A tryptophan sits on a helical face of this DUF1492 domain-containing protein from Megasphaera, with isoleucines and many charged side chains around it. What should a nanobody offer such a surface? Every structure and outcome here is computed, and no effect on binding has been tested by experiment.

The target, possibly one domain of the protein: MTATEYLESIRRLDVRLRMKEKERACVEQDICSIQAIDYSKDHVSGTHTADIADKITRLDDIIAEIEREWDELINRRAAARRLIRTMPDGIGQELLIAVYVRARDIHEVADDMHVSRSQFYRMRMAAIQEFAPYYHKLGQIGTP

The starting nanobody: EVQLVESGGGLVQAGGSLRLSCVASGILISRNIMAWYRQPPGNERDWVATIALRKTKYADSVKGRFTVSRDNAKNTLYLQMNSLEPEDTATYYCWDRLNDIWGQGTLVTVSS

Modelled complex:
């Protein structure tokens, strides 16, 4: 696994997990909306009861996935932070923490660094290149 | 208006205890992934503890001494901090992952 692939895998896991968290919130809102309709029109409906039961089952599945994936993400973030901190202190190290460990919006990070988007992408590429020797030396302990 | 407000920080001697509170308004936090972070003076914000639906996880430096919990009826997240050490001195923040919202922070100072 390259240093780029390593860092991107953590960012992609975080992005996918955030989308599941939003889906969980939407399913919860759907359940609340159906329950409000049932109280205002009819207290018991076979169709409404089955729809709610299906949504509750989906909600339970999503929550279990979220808890499992969050645990994995926290472990990967801790490992990545330790590896990145073996680099010399500097802008490269801080950029990698902000983007790949904290998953900050790239435009916000670029603004905080007072650089253009194109300059930011060049700085990120340079930071990954600086990180690669440290990743290959230390980060693959216990990998094949 | 969506807001997280931390309280319960203060000055405490080493070995002491504090309980931090994070009250949420404008959102329900009952099923959200929530976390505590801390920022020691002059340093970056570090992860301390996480609570998901029913699972908790802790940074190694606080495991066994800190406990995160949630009171859904009060819409409040807690951090119980026992056996405090000077290295625990920091501003403590709560965070709601779903909404990406941080509290303003509460300062904990642990004197030797």
């Amino acid at each position: 696994m390259t240093a780029t692939e390593y860092l991107e895998s953590i960012r992609r896991l975080d992005v996918r997990l955030r989308m599941k968290e939003k889906e969980r919130a939407c399913v919860e809102q759907d359940i609340c909306s159906i329950q409000a309709i049932d109280y205002s029109k009819d207290h018991v409906s076979g169709t409404h009861t089955a729809d709610i039961a299906d949504k509750i089952t989906r909600l339970d599945d999503i929550i279990a996935e979220i808890e499992r994936e969050w645990d994995e993400l926290i472990n990967r973030r801790a490992a990545a932070r330790r590896l990145i901190r073996t680099m010399p202190d500097g802008i490269g190290q801080e950029l990698l923490i902000a983007v790949y460990v904290r998953a900050r919006d790239i435009h916000e990070v670029a603004d905080d660094m007072h650089v253009s988007r194109s300059q930011f992408y060049r700085m990120r590429m340079a930071a990954i290149q600086e990180f690669a020797p440290y990743y290959h030396k230390l980060g693959q302990i216990g990998t094949p | 208006e969506v807001q997280l407000v931390e309280s319960g920080g203060g000055l405490v001697q080493a070995g002491g205890s504090l309980r931090l509170s994070c009250v949420a308004s404008g959102i329900l936090i009952s099923r959200n992934i929530m976390a505590w972070y801390r920022q020691p003076p002059g340093n970056e914000r570090d992860w301390v503890a996480t609570i998901a639906l029913r699972k908790t996880k802790y940074a190694d430096s606080v495991k066994g001494r800190f406990t995160v919990s949630r009171d859904n009826a009060k819409n409040t997240l807690y951090l119980q901090m026992n056996s405090l050490e000077p290295e625990d001195t920091a501003t403590y923040y709560c965070w709601d992952r779903l909404n990406d919202i941080w509290g303003q922070g509460t300062l904990v100072t642990v004197s030797s």

Numbering runs sequentially along each chain, not by an antibody convention. Each step alters the baseline, the best design so far, which is replaced only when beaten.

What does Ile29Val do in the binder's CDR1? The modelled interaction gets weaker. Neither side chain steadily touches the target, although the binder's framework Glu44 loses its salt bridge to target Arg102. Local contacts do not explain the result.

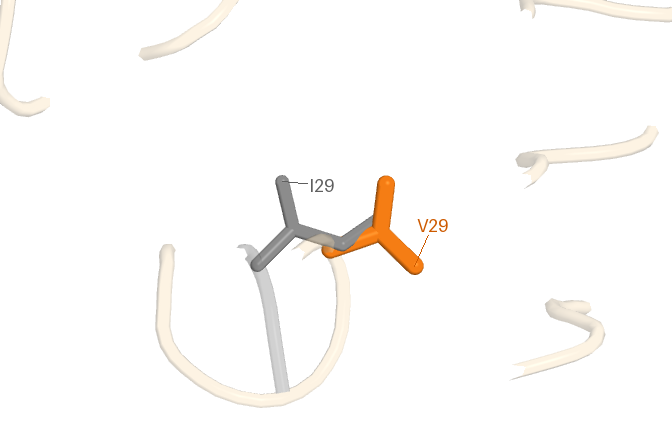
Ile29Val, with the old side chain gray and the new one orange; target residues, blue in these close-ups, are too distant to appear here. Each close-up shows one of several predicted models, with close polar atoms joined by dashes; the text counts only contacts that most of the models share.

How about Ile33Tyr+Arg97Asn, in CDR1 and CDR3? The pair is predicted to diminish binding sharply, leaving no reliable placement on the target. Binder Ile33 lay against target Ile66 and Trp70. Binder Arg97 formed salt bridges with target Asp14 and Glu21 and rested against Leu17, Arg18 and Trp70. Asparagine lacks that reach and charge, while tyrosine may crowd its neighbours, so either could be responsible.

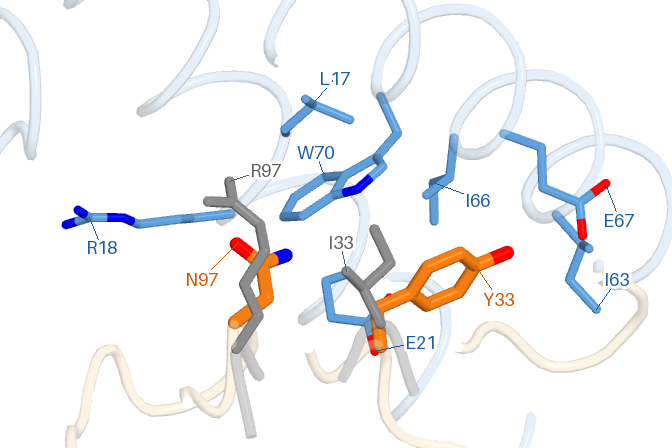
Ile33Tyr+Arg97Asn near target Arg18, Glu21, Ile66 and Trp70.

What follows from Lys55Leu, in CDR2, together with Arg97Gly? The variant is expected to be a much weaker binder, and its position is uncertain. Binder Lys55 only grazed target Glu67, whereas glycine removes the whole Arg97 side chain. That makes Arg97Gly the likelier cause, without isolating it.

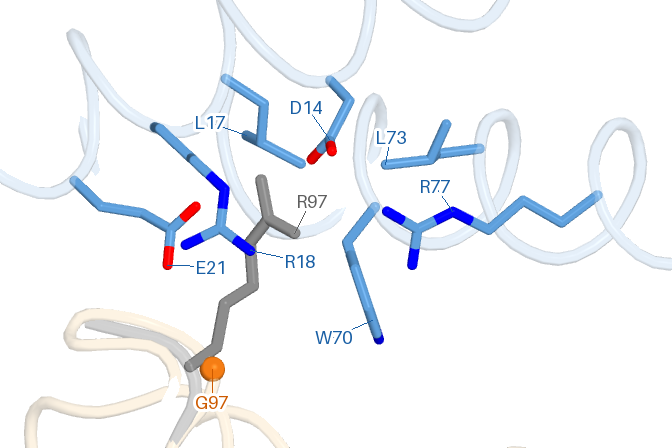
Arg97Gly laid onto the baseline pose, near target Asp14, Arg18, Glu21 and Trp70.

And Asn32Thr+Leu53Ala, in CDR1 and CDR2? This is far inferior by the score, with no trustworthy docking. Binder Asn32 hydrogen-bonded to target Arg24, and binder Leu53 covered target Ile63. Shorter side chains may forfeit both the polar link and the hydrophobic cover.

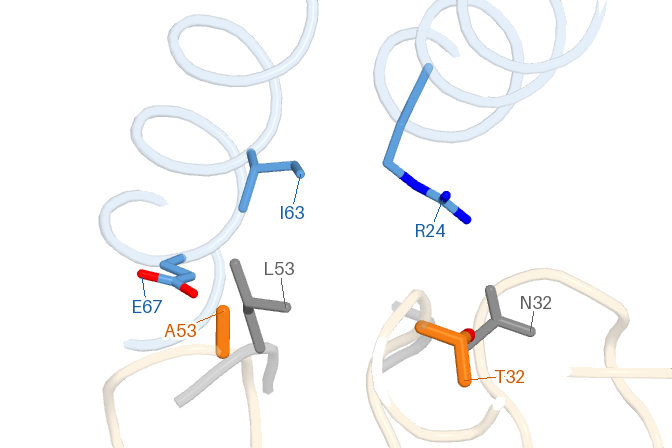
Asn32Thr+Leu53Ala near target Arg24, Ile63 and Glu67.

What happens with Ile33Leu alone? Predicted binding is essentially unchanged, so Ile33 stays. Leucine keeps the contact with target Trp70 but loses Ile66, while binder Thr50 gains a hydrogen bond to Trp70. A hydrophobic residue of equal size seems to be tolerated.

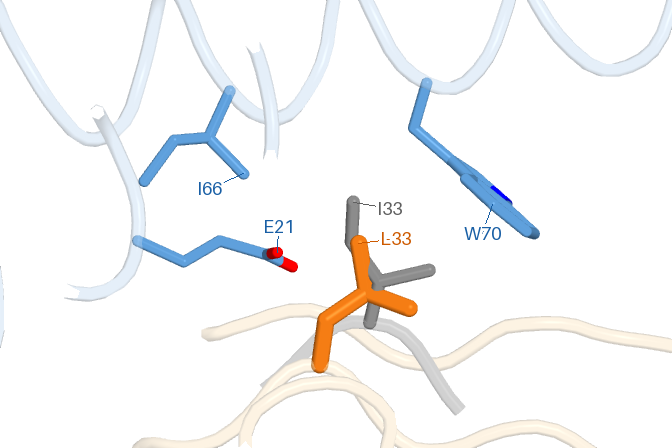
Ile33Leu near target Glu21, Ile66 and Trp70.

Where does Ile33Thr+Leu53Ile lead? To a weaker modelled interaction. Binder Thr33 hydrogen-bonds to target Glu21 instead of touching Ile66 and Trp70. Binder Ile53 still covers target Ile63 but lacks the backbone hydrogen bond to Glu67, and binder Arg97 loses its Leu17 contact and its backbone bond to Arg18. The new polar link apparently cannot repay these losses.

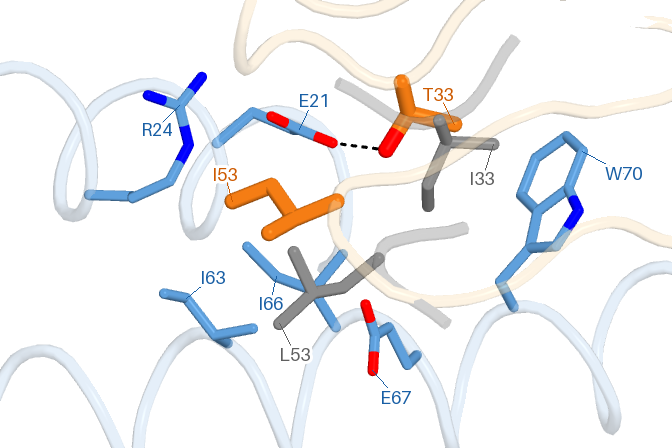
Ile33Thr+Leu53Ile near target Glu21, Ile63, Ile66 and Trp70.

What about Ile33Ala with the CDR3 change Asp100Thr? Predicted binding falls steeply, and no dependable arrangement emerges. Binder Asp100 had no lasting target contact, so suspicion falls on alanine being too small to cover target Ile66 and Trp70. An indirect effect on CDR3 remains possible.

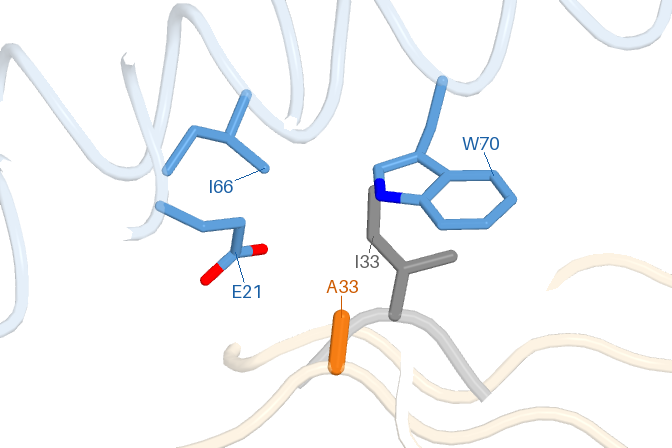
Ile33Ala near target Glu21, Ile66 and Trp70.

How does Asn32His+Leu98Gly fare, in CDR1 and CDR3? It is about level by the score and is not kept. Binder His32 preserves the hydrogen bond to target Arg24. Binder Gly98 gives up leucine's contacts with target Glu21 and Lys22 but bonds to Arg24 through its backbone. Binder Arg31 switches its salt bridge from target Glu28 to Asp60. These and other exchanges may roughly cancel.

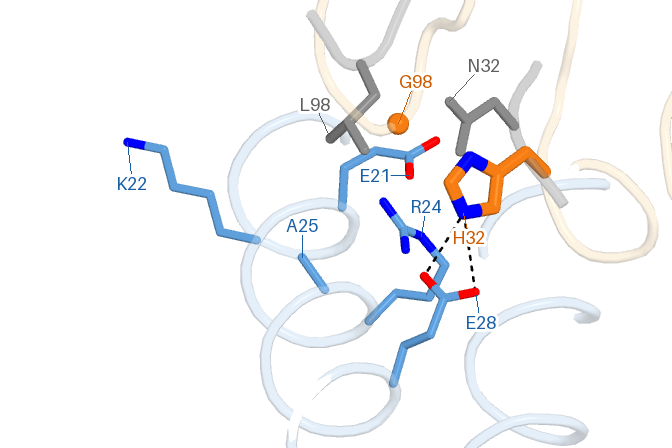
Asn32His+Leu98Gly near target Glu21, Lys22, Arg24 and Glu28.

What do we get from Arg54Asp+Lys57Arg in CDR2? The pair is predicted to boost binding and becomes the baseline. Like the lysine, binder Arg57 forms a salt bridge with target Asp71, touches Ile74 and hydrogen-bonds to Asn75. Binder Asp54 merely brushes target Glu67, where Arg54 made a backbone hydrogen bond. Arginine's broad charged tip may suit Asp71, but the contacts do not account for the gain, and neither change can claim it alone.

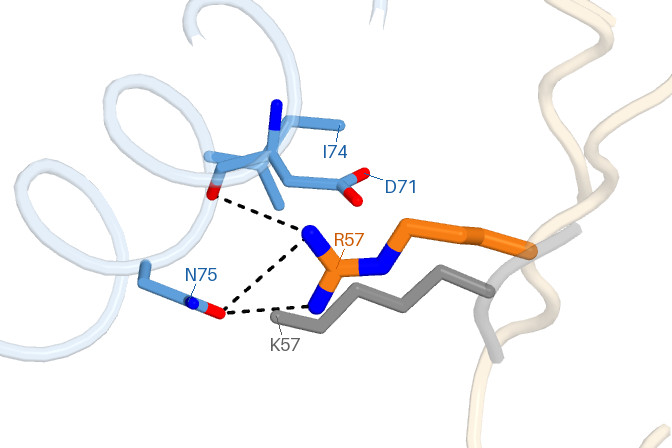
Lys57Arg near target Asp71, Ile74 and Asn75.

What comes of Ala52Tyr+Trp95Gly, in CDR2 and CDR3? The modelled interaction gets far weaker, and the binder cannot be placed with confidence. Both original residues made only light contact, Ala52 with target Glu67 and Trp70, and Trp95 with target Arg18 and Trp70. Tyrosine may not fit, or removing the tryptophan may deprive CDR3 of support.

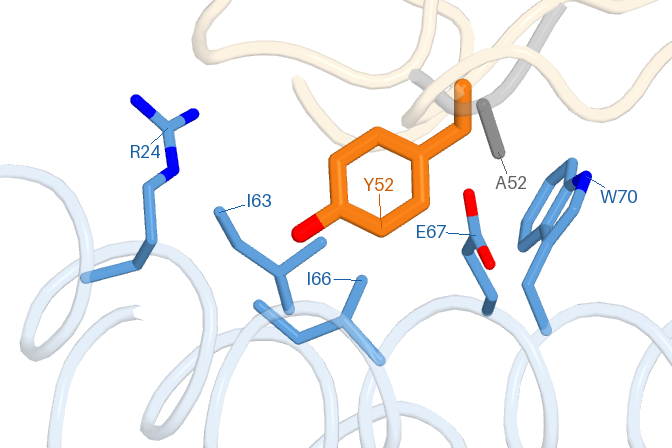
Ala52Tyr laid onto the baseline pose, near target Ile66, Glu67 and Trp70.

What does Leu53Ile do by itself? This design is expected to be a stronger binder, and it is carried forward. Isoleucine keeps leucine's contacts with target Ile63 and Glu67 and adds Ile66, so its branching seems to fit this hydrophobic patch better. That points to Ile33Thr as the trouble in the earlier pairing, although the baseline then was different.

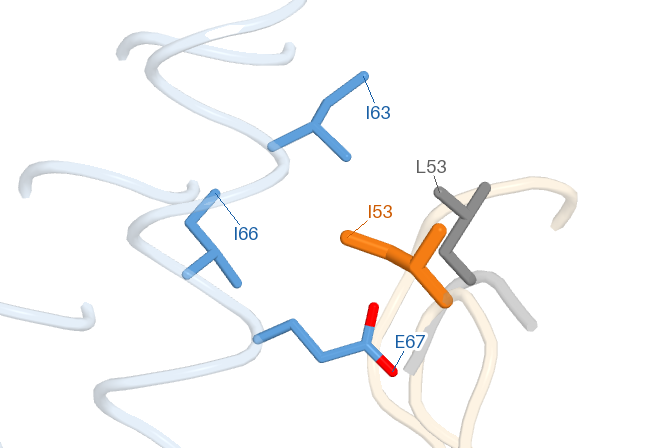
Leu53Ile near target Ile63, Ile66 and Glu67.

And Lys55His in CDR2? It is inferior by the score. Histidine retains lysine's contact and backbone bond with target Glu67 and adds hydrogen bonds to Glu67 and Asp71. The extra bonds would suggest the opposite result. Perhaps these acidic neighbours prefer lysine's full positive charge to a mostly neutral ring.

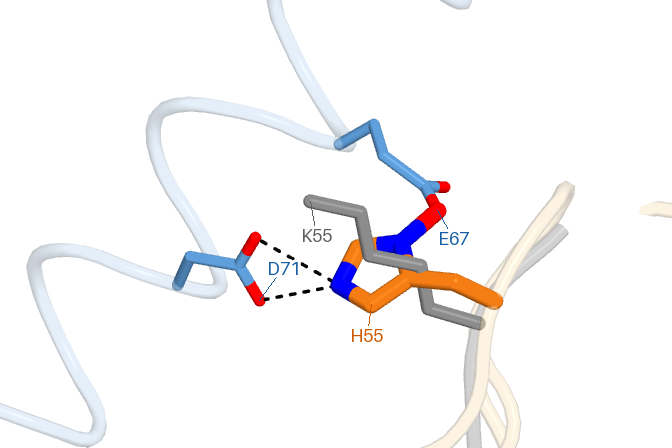
Lys55His near target Glu67 and Asp71.

What is the effect of Asp54Tyr+Arg57Pro? Binding is predicted to diminish greatly, with no convincing complex. In this baseline, binder Asp54 makes a backbone hydrogen bond to target Glu67, while binder Arg57 pairs with Asp71 and touches Ile74. Proline cannot form that salt bridge and may distort the backbone, though the bulky tyrosine could also contribute.

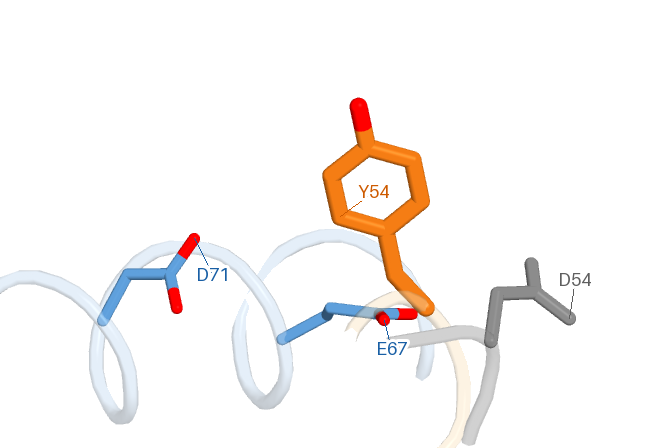
Asp54Tyr laid onto the baseline pose, near target Glu67 and Asp71.

How does CDR3 respond to Arg97Thr+Leu98His? The modelled interaction gets much weaker, and the binding position becomes unclear. Threonine cannot reproduce arginine's salt bridges to target Asp14 and Glu21, and histidine replaces a leucine that lay against Glu21 and Lys22. Since Leu98Gly was tolerated in another pair, losing Arg97 is the more plausible cause.

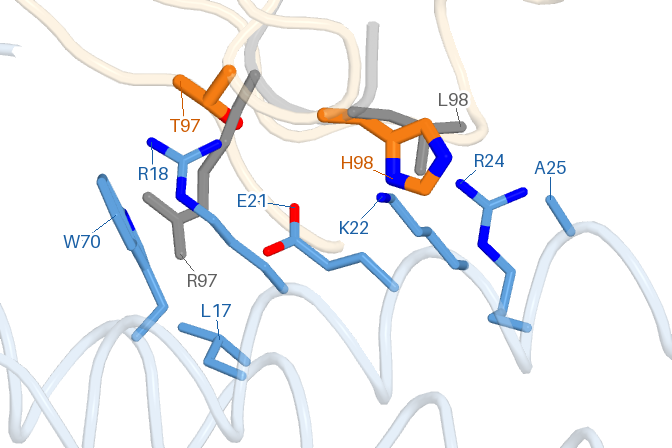
Arg97Thr+Leu98His near target Arg18, Glu21, Lys22 and Trp70.

What about Thr50Leu+Ala52Ser in CDR2? The pair is superior by the score and becomes the baseline. Binder Leu50 meets target Trp70 as threonine did, but with a larger nonpolar side chain. Binder Ser52 hydrogen-bonds to target Glu67, which alanine hardly reached. Either may help, evidently enough to offset binder Arg31 and Asn32 losing their hydrogen bonds to target Arg24.

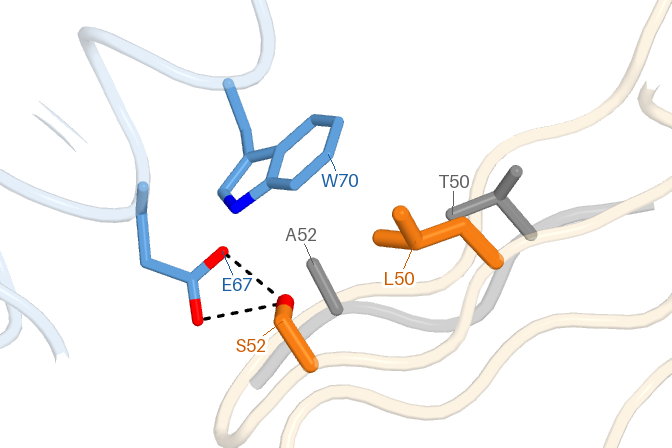
Thr50Leu+Ala52Ser near target Glu67 and Trp70.

Where does Leu50Trp+Asp54Lys take us? To a design expected to be a weaker binder. Binder Trp50 touches target Ile74 as well as Trp70. Binder Lys54 keeps the backbone bond to target Glu67 and removes a like-charge pairing. Both look helpful, so these contacts do not explain the decline. Binder Ile33 does lose contact with target Glu21, and binder Glu44 with Arg104, which may reflect a shift to accommodate the large ring.

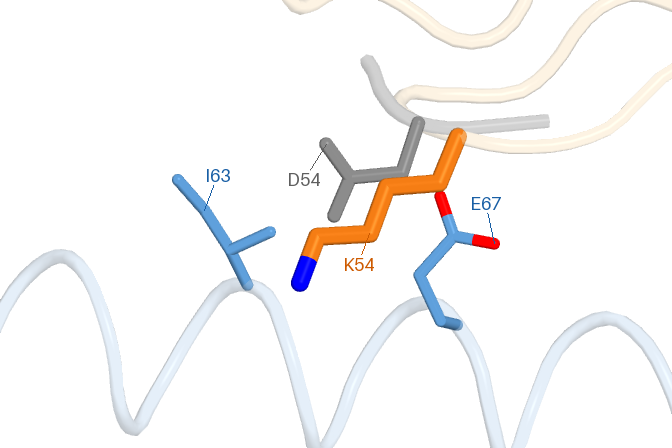
Asp54Lys near target Ile63 and Glu67.

The best design overall carries Thr50Leu+Ala52Ser+Leu53Ile+Arg54Asp+Lys57Arg. It is predicted to bind far more strongly than the start, with a confidently modelled interface.

Its sequence: EVQLVESGGGLVQAGGSLRLSCVASGILISRNIMAWYRQPPGNERDWVALISIDKTRYADSVKGRFTVSRDNAKNTLYLQMNSLEPEDTATYYCWDRLNDIWGQGTLVTVSS

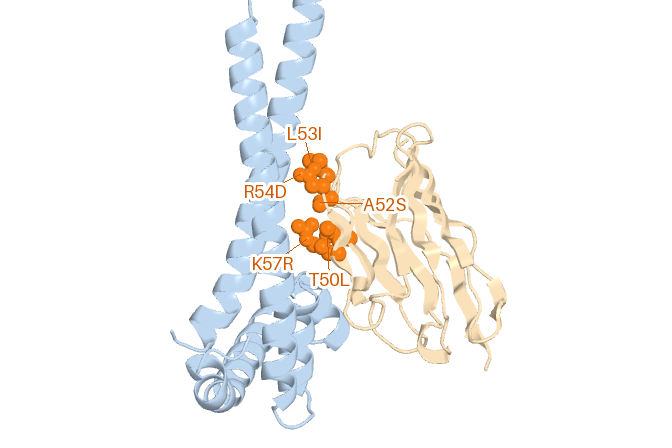
The final complex, with the target pale blue, the binder pale orange and side chains that differ from the start as orange spheres.

So what does this target want? The predictions favor medium-sized hydrophobic side chains at its centre: binder Ile33 and Leu50 against target Trp70, and binder Ile53 against Ile63. Around these they favor positive residues facing the target's acids, with binder Arg97 at Asp14 and Glu21, Lys55 at Asp71, and Arg57 at Glu67 and Asp71. Target Glu67 also takes hydrogen bonds from the small binder Ser52 and from the CDR2 backbone, so Asp54 is accommodated despite its charge. In the final model, the binder's framework adds Trp47 against target Ile74, and the acidic Glu44 and Asp46 at the target's patch of Arg81, Arg102 and Arg104.

The predictions disfavor replacing binder Arg97, putting small or polar residues at 33, bulky rings at 50 or 52, or proline at 57, though all of this evidence comes from paired changes. Ile29Val and Lys55His are each disfavored alone, and the latter shows that more hydrogen bonds need not mean stronger predicted binding.